# Nanobody variants against a MoaD/ThiS family protein

The target is a MoaD/ThiS family protein from Pyrodictiaceae.

Target sequence: MSSCNTVWCLVLPRVKVVLFAVFREVAGWREKEVYVEDNVTVGELVDRILRDNPKLREVVEELRQKGFDYIVLVNGRHVDYLENRWNYILREGDRIAILPPAGGG

Starting nanobody, numbered sequentially along the chain: QVQLVESGGGLVQPGGRLRLSCAASGFTVPILYMQWYRQSPGTERELVAAIVIAFPITDYGDSVKGRFTISRDNAKTTVYLEMNSLKPEDTATYYCSADTSLGDYWGRGTQVTVSS

The predicted pose of the binder on its target:
């Protein structure tokens, strides 16, 4: 059953955001289904996730201060390999993984 | 039809080792990540380990870090859970799960019992 309680939510793209490792730990959740407005980009979604999860945002900021950046996969592909990169428009069923920097098993 | 088949469970003494396997077949879209969950009677299901199939990122539950290792074969159709230094509290049914853009799929589970 859909978790959305309004008719307009049933027509919006629904995506799933997945967190791994330290990001999962500090956010306190692993997966969330998110309904997005038409024409929302993966960049805007990630910004929304960080805004809504202050502990996760803090860890991301700490990593950036050390010269590391997080990784975003859209349906298994790194955002830098998408044609429109961060401007990729989200679609129904998209799986968005937000991962800490590579190098940990 | 889509199948996830776990194997490798059994009875083992504390301090022992086991290797679980989860074979995936019948998927019509790419598997994005796979994971192991476990559940004991009367408890909530908990994450044991997860792996991103196309990218070498793993995740582990706190209670198993350093003792368990998740991996996958070269064909990316089977994932493994190497379980070392097993403890009685690791006794549970272990379930394999696969996530795709079409939804989540679950195996039937395999029992691991750690007892003297």
């Amino acid at each position: 059953m859909s978790s959305c309680n309004t008719v307009w939510c049933l027509v919006l793209p629904r995506v799933k955001v997945v967190l791994f490792a330290v990001f999962r730990e500090v956010a306190g959740w692993r997966e969330k289904e998110v309904y997005v407005e038409d024409n929302v980009t993966v960049g805007e979604l990630v910004d929304r996730i960080l805004r809504d999860n202050p502990k996760l945002r803090e860890v991301v900021e700490e990593l950036r201060q050390k010269g590391f950046d997080y990784i975003v996969l859209v349906n298994g592909r790194h955002v830098d390999y998408l044609e429109n990169r961060w401007n990729y428009i989200l679609r129904e069923g998209d799986r968005i993984a937000i991962l800490p920097p590579a190098g940990g098993g | 039809q889509v199948q996830l088949v776990e194997s490798g469970g059994g009875l083992v003494q504390p301090g022992g080792r086991l290797r679980l396997s989860c074979a995936a077949s019948g998927f019509t879209v790419p598997i994005l990540y796979m994971q192991w969950y476990r559940q004991s009677p009367g408890t909530e299901r908990e994450l044991v380990a997860a792996i991103v199939i196309a990218f070498p990122i793993t995740d582990y539950g706190d209670s198993v870090k350093g003792r368990f290792t998740i991996s996958r074969d070269n064909a990316k159709t089977t994932v493994y859970l190497e379980m070392n230094s097993l403890k009685p509290e690791d006794t549970a049914t272990y379930y394999c799960s696969a996530d795709t853009s079409l939804g989540d799929y679950w195996g039937r589970g395999t029992q691991v019992t750690v007892s003297s």

All structures and changes in binding described here are computed predictions, not measurements.

## D59I

With D59I in CDR2, the modelled interface deteriorates sharply. The original aspartate packs against target F20, A21 and R24, hydrogen bonds to the A21 backbone and forms a salt bridge with R24. Isoleucine can make neither polar interaction, and the variant has no reliable pose. Those bonds probably matter more than relieving the aspartate's repulsion with target E25.

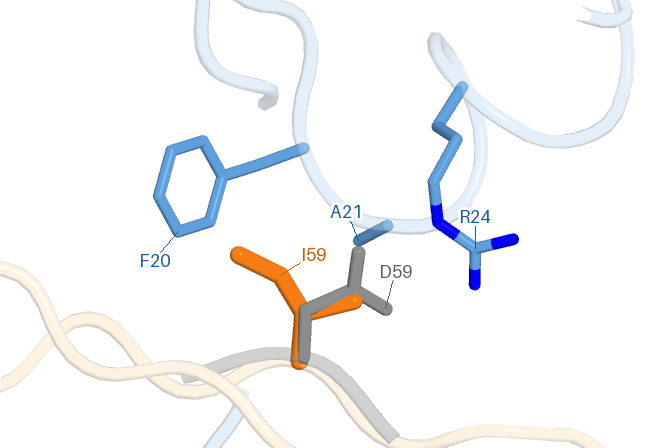
D59I laid onto the earlier pose beside target F20, A21 and R24, with the old side chain gray, the new one orange and target residues blue. Throughout, dashed lines are the polar contacts of just the one model drawn; the discussion ignores those that don't recur across predictions.

## S101D

The modelled interface deteriorates when CDR3 takes S101D. Serine only grazes target G93 and R95. Aspartate also brushes target N75, but forms no salt bridge with R95, so its charge finds no partner. Elsewhere, binder Q35 trades its hydrogen bond to target R30 for simple packing, which may contribute.

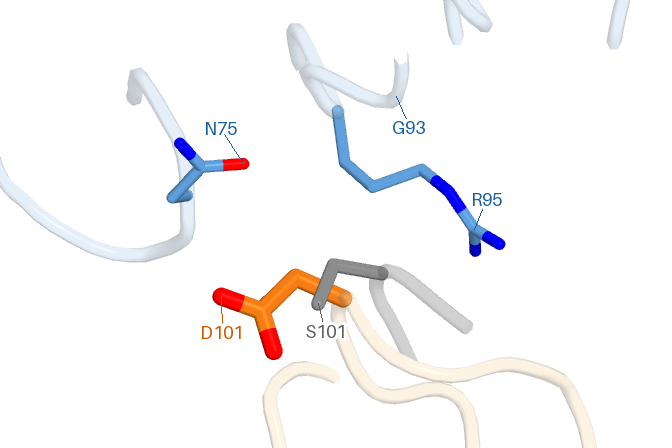
S101D with target N75, G93 and R95.

## Q35W + T58Y

Together, Q35W in CDR1 and T58Y in CDR2 make the modelled interface deteriorate. Binder Q35 normally hydrogen bonds to target R30, while T58 lies at the fringe of target F20, A21 and G105. Two large rings may be hard to accommodate, but there is no dependable pose to inspect and neither replacement can be singled out.

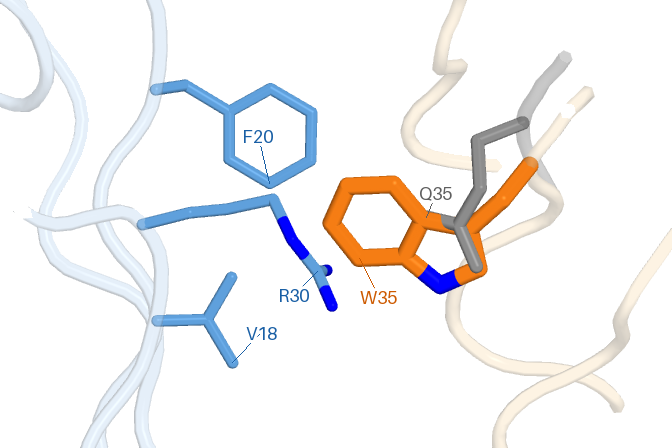
Q35W with target V18, F20 and R30.

## T100Q

T100Q, in CDR3, causes the modelled interface to deteriorate. Both threonine and glutamine hydrogen bond to target R95 through the binder's backbone, and the longer side chain adds nothing. The contacts do not explain this result.

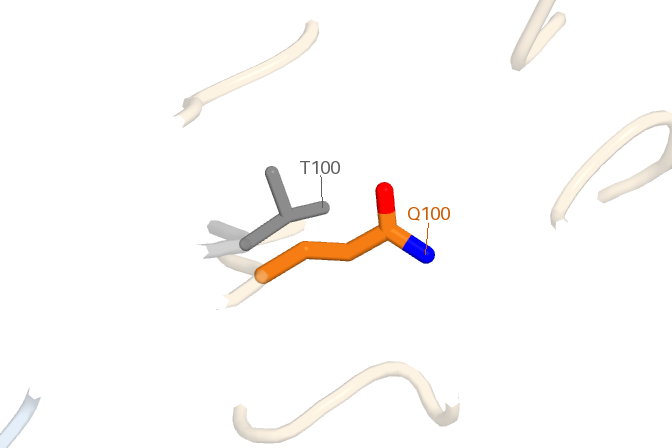
T100Q, with no target residue close enough to be drawn.

## D59I + D99Q

Pairing D59I with D99Q makes the modelled interface deteriorate severely, leaving the pose uncertain. Besides giving up the CDR2 aspartate's bonds to target A21 and R24, this variant neutralizes binder D99, the CDR3 residue that forms salt bridges with target K16 and R95. Since D59I does great damage alone, the effect of D99Q remains unknown.

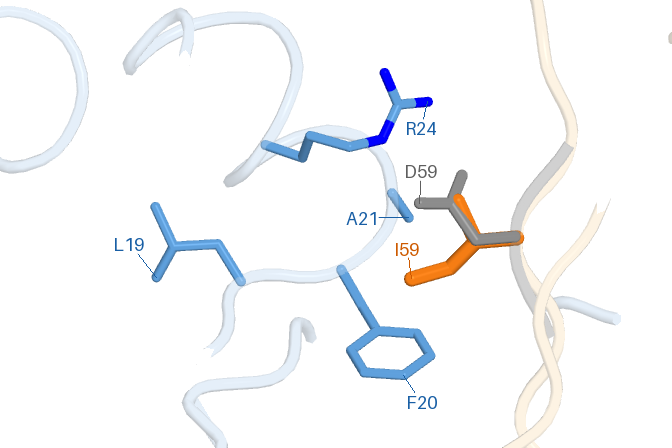
D59I laid onto the earlier pose, with target L19, F20, A21 and R24.

## F55V

The modelled interface improves with F55V in CDR2, and this variant becomes the running best. Phenylalanine packs against target I71 and L73, whereas valine just reaches I71. Binder L32 now packs against target L73 and A97 in place of N75, binder L47 loses contact with target R24, and binder D99 is no longer close to the like charge of target E31. Removing the ring may let the surfaces settle together more comfortably.

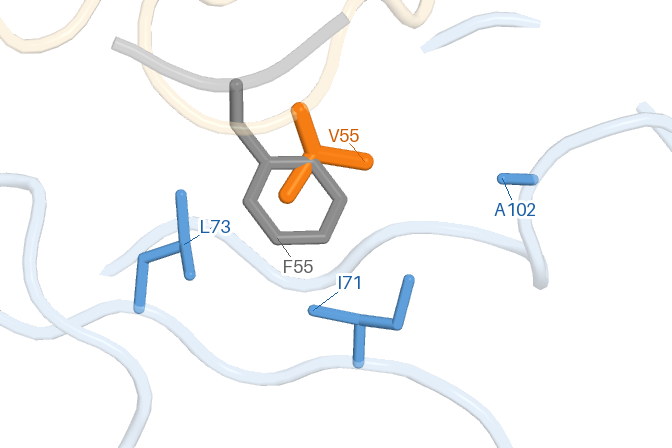
F55V with target I71, L73 and A102.

## L32I + D59S

Under L32I + D59S, the modelled interface deteriorates greatly and no trustworthy pose emerges. In the running best, L32 of CDR1 rests on target L73, R95 and A97, and isoleucine changes its branching. Serine at binder position 59 can hydrogen bond but cannot supply a salt bridge to target R24. That lost charge is a plausible cause, although the two replacements are not separated.

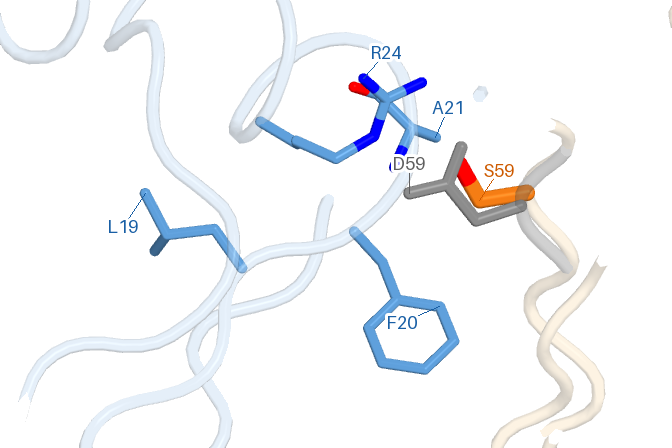
D59S laid onto the earlier pose, with target L19, F20, A21 and R24.

## A50H

A50H in CDR2 makes the modelled interface deteriorate sharply. The alanine's methyl group packs directly against target F20. Histidine brings a much larger, polar ring to that spot, and the complex cannot be placed with confidence. The likely reason is that the target's phenylalanine already occupies the space the ring would need.

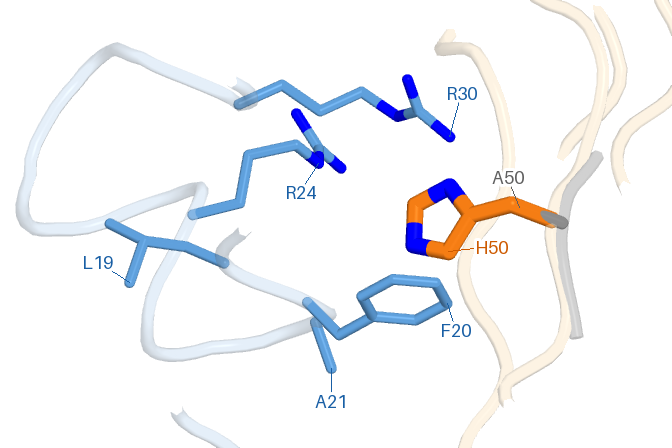
A50H laid onto the earlier pose, with target L19, F20, A21, R24 and R30.

## Y33I + D104R

The modelled interface deteriorates heavily with Y33I + D104R, which yields no reliable pose. In the running best, Y33 of CDR1 covers target V18 and F20 and hydrogen bonds to E31, while D104 of CDR3 forms salt bridges with target K16 and R95. The variant removes an aromatic surface and puts a positive charge where two positive target residues lie. Either change could account for the result.

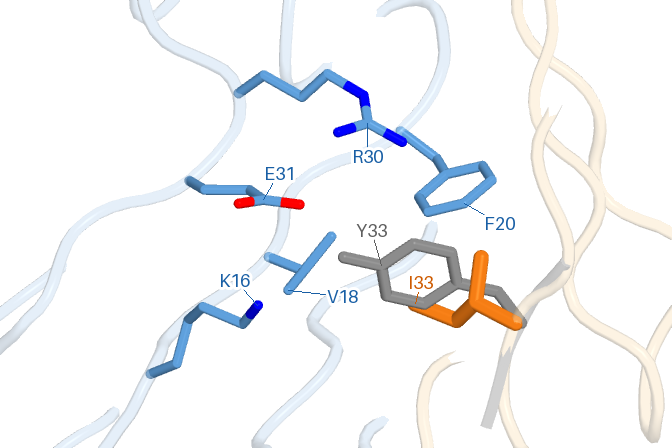
Y33I laid onto the earlier pose, with target K16, V18, F20, R30 and E31.

## I51V

I51V in CDR2 leaves the modelled interface about as good as before, and it is not kept. Both side chains make only glancing contact with target F20. Binder L32 shifts from target L73 and A97 back to N75, while binder L47 and D59 regain packing with target R24 and A21, respectively. These small rearrangements apparently carry little net cost.

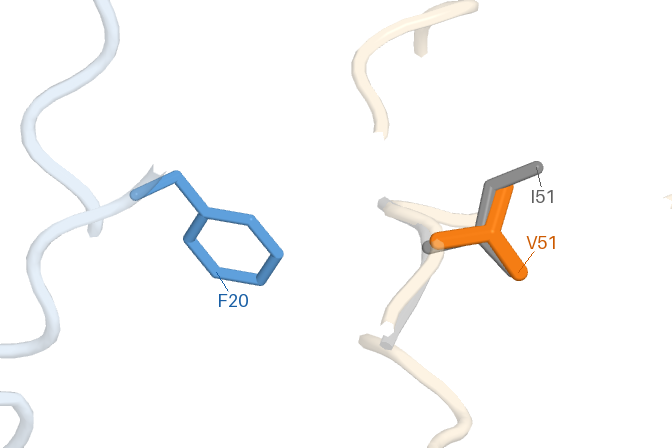
I51V with target F20.

## L32Y

With L32Y in CDR1, the modelled interface deteriorates. Leucine packs against target L73, R95 and A97. Tyrosine keeps R95 but otherwise lies against the target loop residues N75 and G76, and binder D59 gains packing with target A21. Leucine has also sat against N75 without penalty, so the ring's bulk or polarity is a likelier problem than the shift itself.

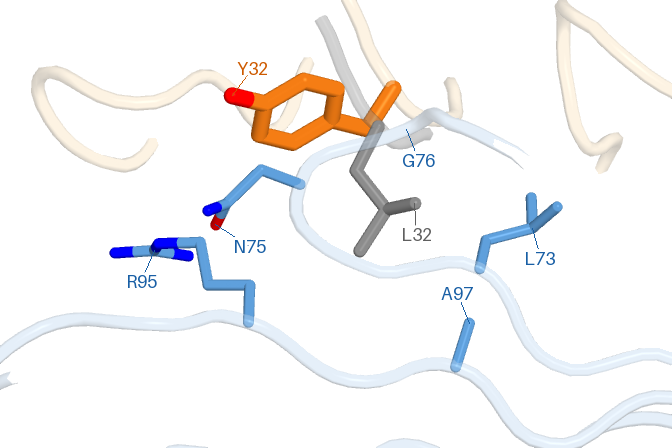
L32Y with target L73, N75, G76, R95 and A97.

## Q35R

Q35R in CDR1 causes the modelled interface to deteriorate drastically, with no dependable pose. Neutral glutamine can accept a hydrogen bond from target R30, whereas arginine is a donor and shares its charge. Repulsion, extra length or both could be responsible. A poor fit for larger side chains would also agree with the variant containing Q35W.

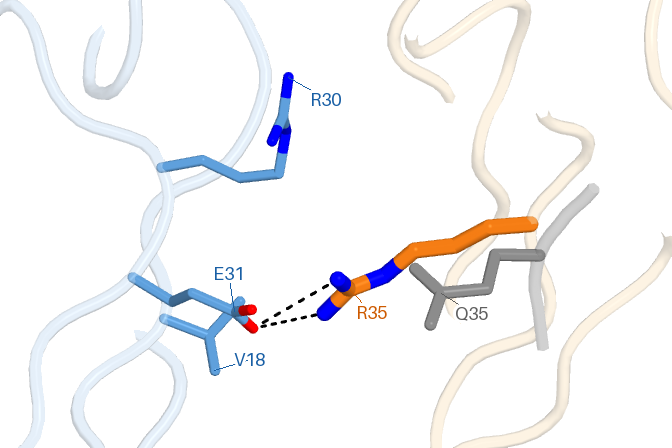
Q35R with target V18, R30 and E31.

## I53T + I57V

The CDR2 pair I53T + I57V improves the modelled interface and joins F55V in the running best. Binder position 53 has no steady target contact before or after, so threonine may simply suit an exposed site. At position 57, valine keeps target L99 and A102 but gives up F20, and neighbouring binder P56 gains packing against A102.

Binder L47 also regains target R24, and binder L32 moves from target L73 and A97 to N75. Those two shifts occur with I51V as well, without benefit, so a better seating of CDR2 is the more plausible explanation. Neither replacement can take the credit alone.

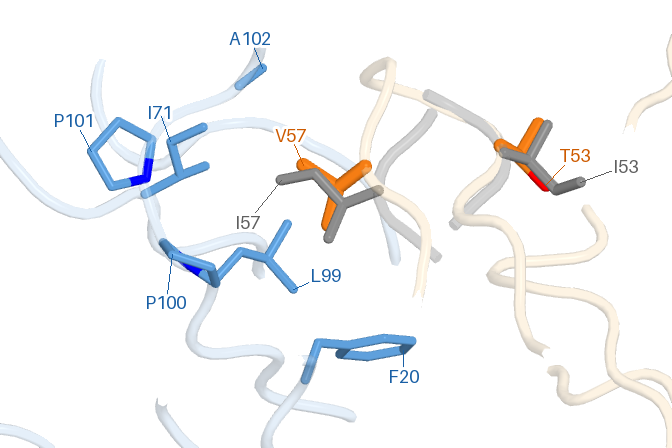
I57V and I53T with target F20, I71, L99, P100, P101 and A102.

## Y33W

When Y33W enters CDR1, the modelled interface improves, giving a new running best. Tyrosine packs against target V18 and F20 and hydrogen bonds to E31. Tryptophan drops that bond but keeps both packing partners and reaches target A97 too. Binder D104 also regains a salt bridge with target R95. Broader coverage of these hydrophobic strand residues seems to be worth more than the tyrosine hydroxyl.

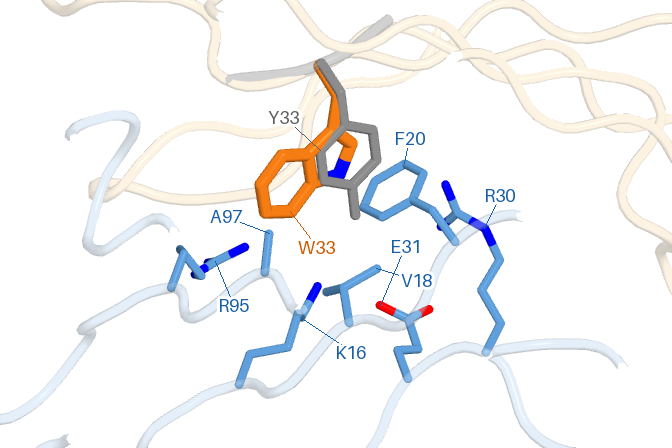
Y33W with target K16, V18, F20, R30, E31, R95 and A97.

## D59L

The modelled interface deteriorates steeply with D59L, and the pose becomes uncertain. Leucine is close to aspartate in shape, but it cannot hydrogen bond to the backbone of target A21 or pair with target R24. Together with D59I, this suggests that hydrophobic packing near target F20 cannot substitute for the carboxylate.

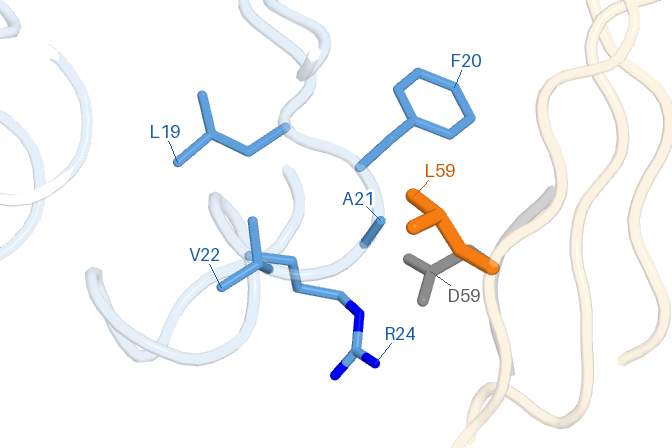
D59L laid onto the earlier pose, with target L19, F20, A21, V22 and R24.

## S101A

S101A leaves the modelled interface essentially unchanged and is not carried forward. Serine and alanine both skim target N75, G93 and R95. The hydroxyl appears dispensable at this CDR3 position, which accepts a small neutral residue more readily than the aspartate tried earlier.

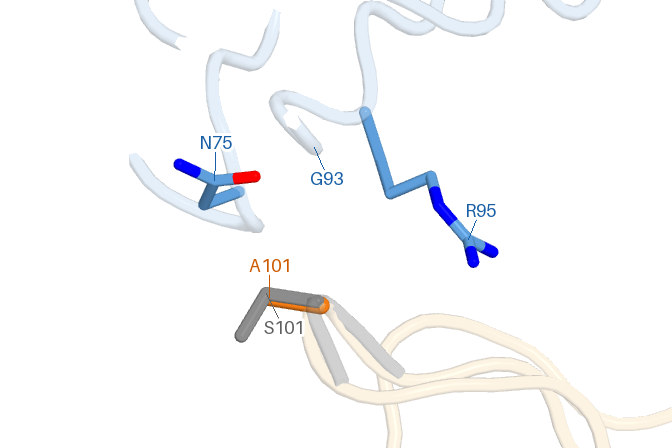
S101A with target N75, G93 and R95.

## P56F + D59G

Combining P56F and D59G in CDR2 makes the modelled interface deteriorate badly, with no credible pose. The first replacement removes a rigid proline that packs against target A102. The second removes the entire side chain that binds target A21 and R24 in the model. The other results at position 59 make D59G the leading suspect, but P56F may contribute.

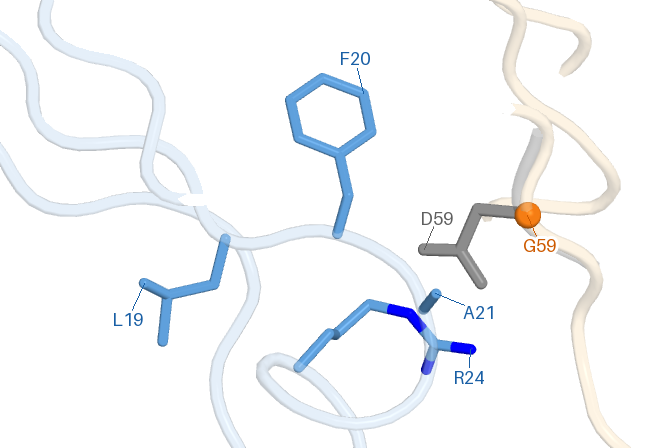
D59G laid onto the earlier pose, with target L19, F20, A21 and R24.

## V52I

With V52I in CDR2, the modelled interface deteriorates. Valine packs against target F20, and isoleucine adds target L99. However, binder D59 loses its packing against target R24. The extra carbon may nudge a closely fitted region out of place, costing more than the new contact provides.

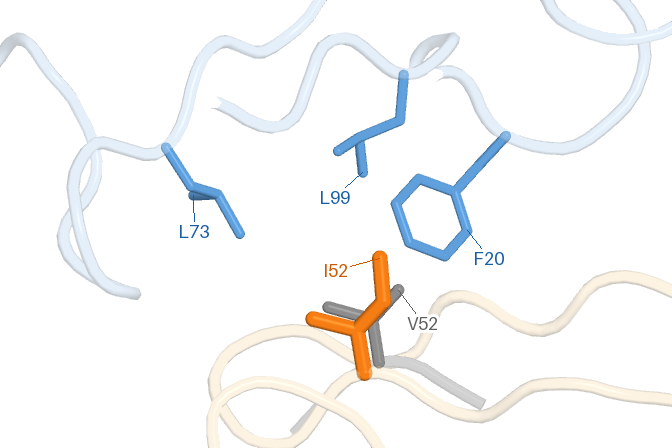
V52I with target F20, L73 and L99.

## G103T

The modelled interface holds steady with G103T in CDR3, so the running best keeps glycine. Both residues make only marginal contact with target R95. There appears to be room for a small side chain here, though threonine finds nothing useful to do.

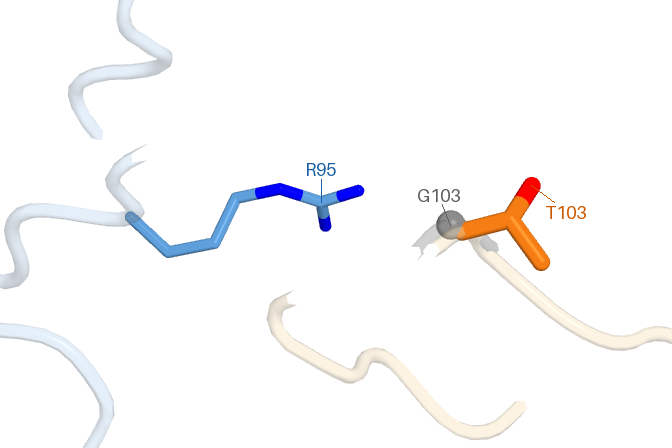
G103T with target R95.

## The resulting design and what the target favors

The best design overall carries Y33W + I53T + F55V + I57V. Its modelled interface is greatly improved over the starting one, and its pose is predicted with confidence.

Final sequence: QVQLVESGGGLVQPGGRLRLSCAASGFTVPILWMQWYRQSPGTERELVAAIVTAVPVTDYGDSVKGRFTISRDNAKTTVYLEMNSLKPEDTATYYCSADTSLGDYWGRGTQVTVSS

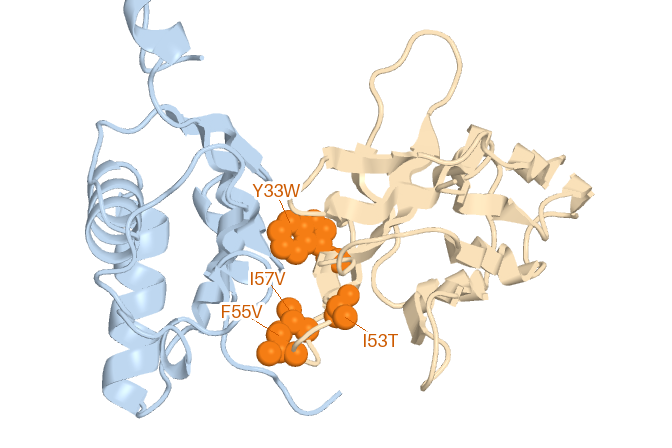
The whole final complex, with the target pale blue, the binder pale orange and side chains that differ from the start shown as orange spheres.

The predictions favor a close hydrophobic fit around target F20. Binder position 33 does best with tryptophan, which spans target V18, F20 and A97, while positions 50 and 52 prefer their compact alanine and valine. Further along CDR2, valine beats phenylalanine at 55, and T53 with V57 is favored as a pair, with P56 and V57 resting on target A102. At binder position 32, leucine suits the surface by target N75 and R95 better than tyrosine.

Around that patch, the predictions favor polar partners for the target's positive residues. The clearest is binder D59, which engages target R24 and the A21 backbone, and every variant lacking it fares far worse. Neutral binder Q35 suits target R30, and T100 offers its backbone to target R95. Binder D99 and D104 pair with target K16 and R95, though neither is tested alone.

The predictions argue against removing the carboxylate at binder position 59, enlarging 50 or 52, placing arginine at 35, or using glutamine at 100 or aspartate at 101. Binder positions 51, 101 and 103 tolerate the modest neutral replacements tried, but offer no predicted gain in binding.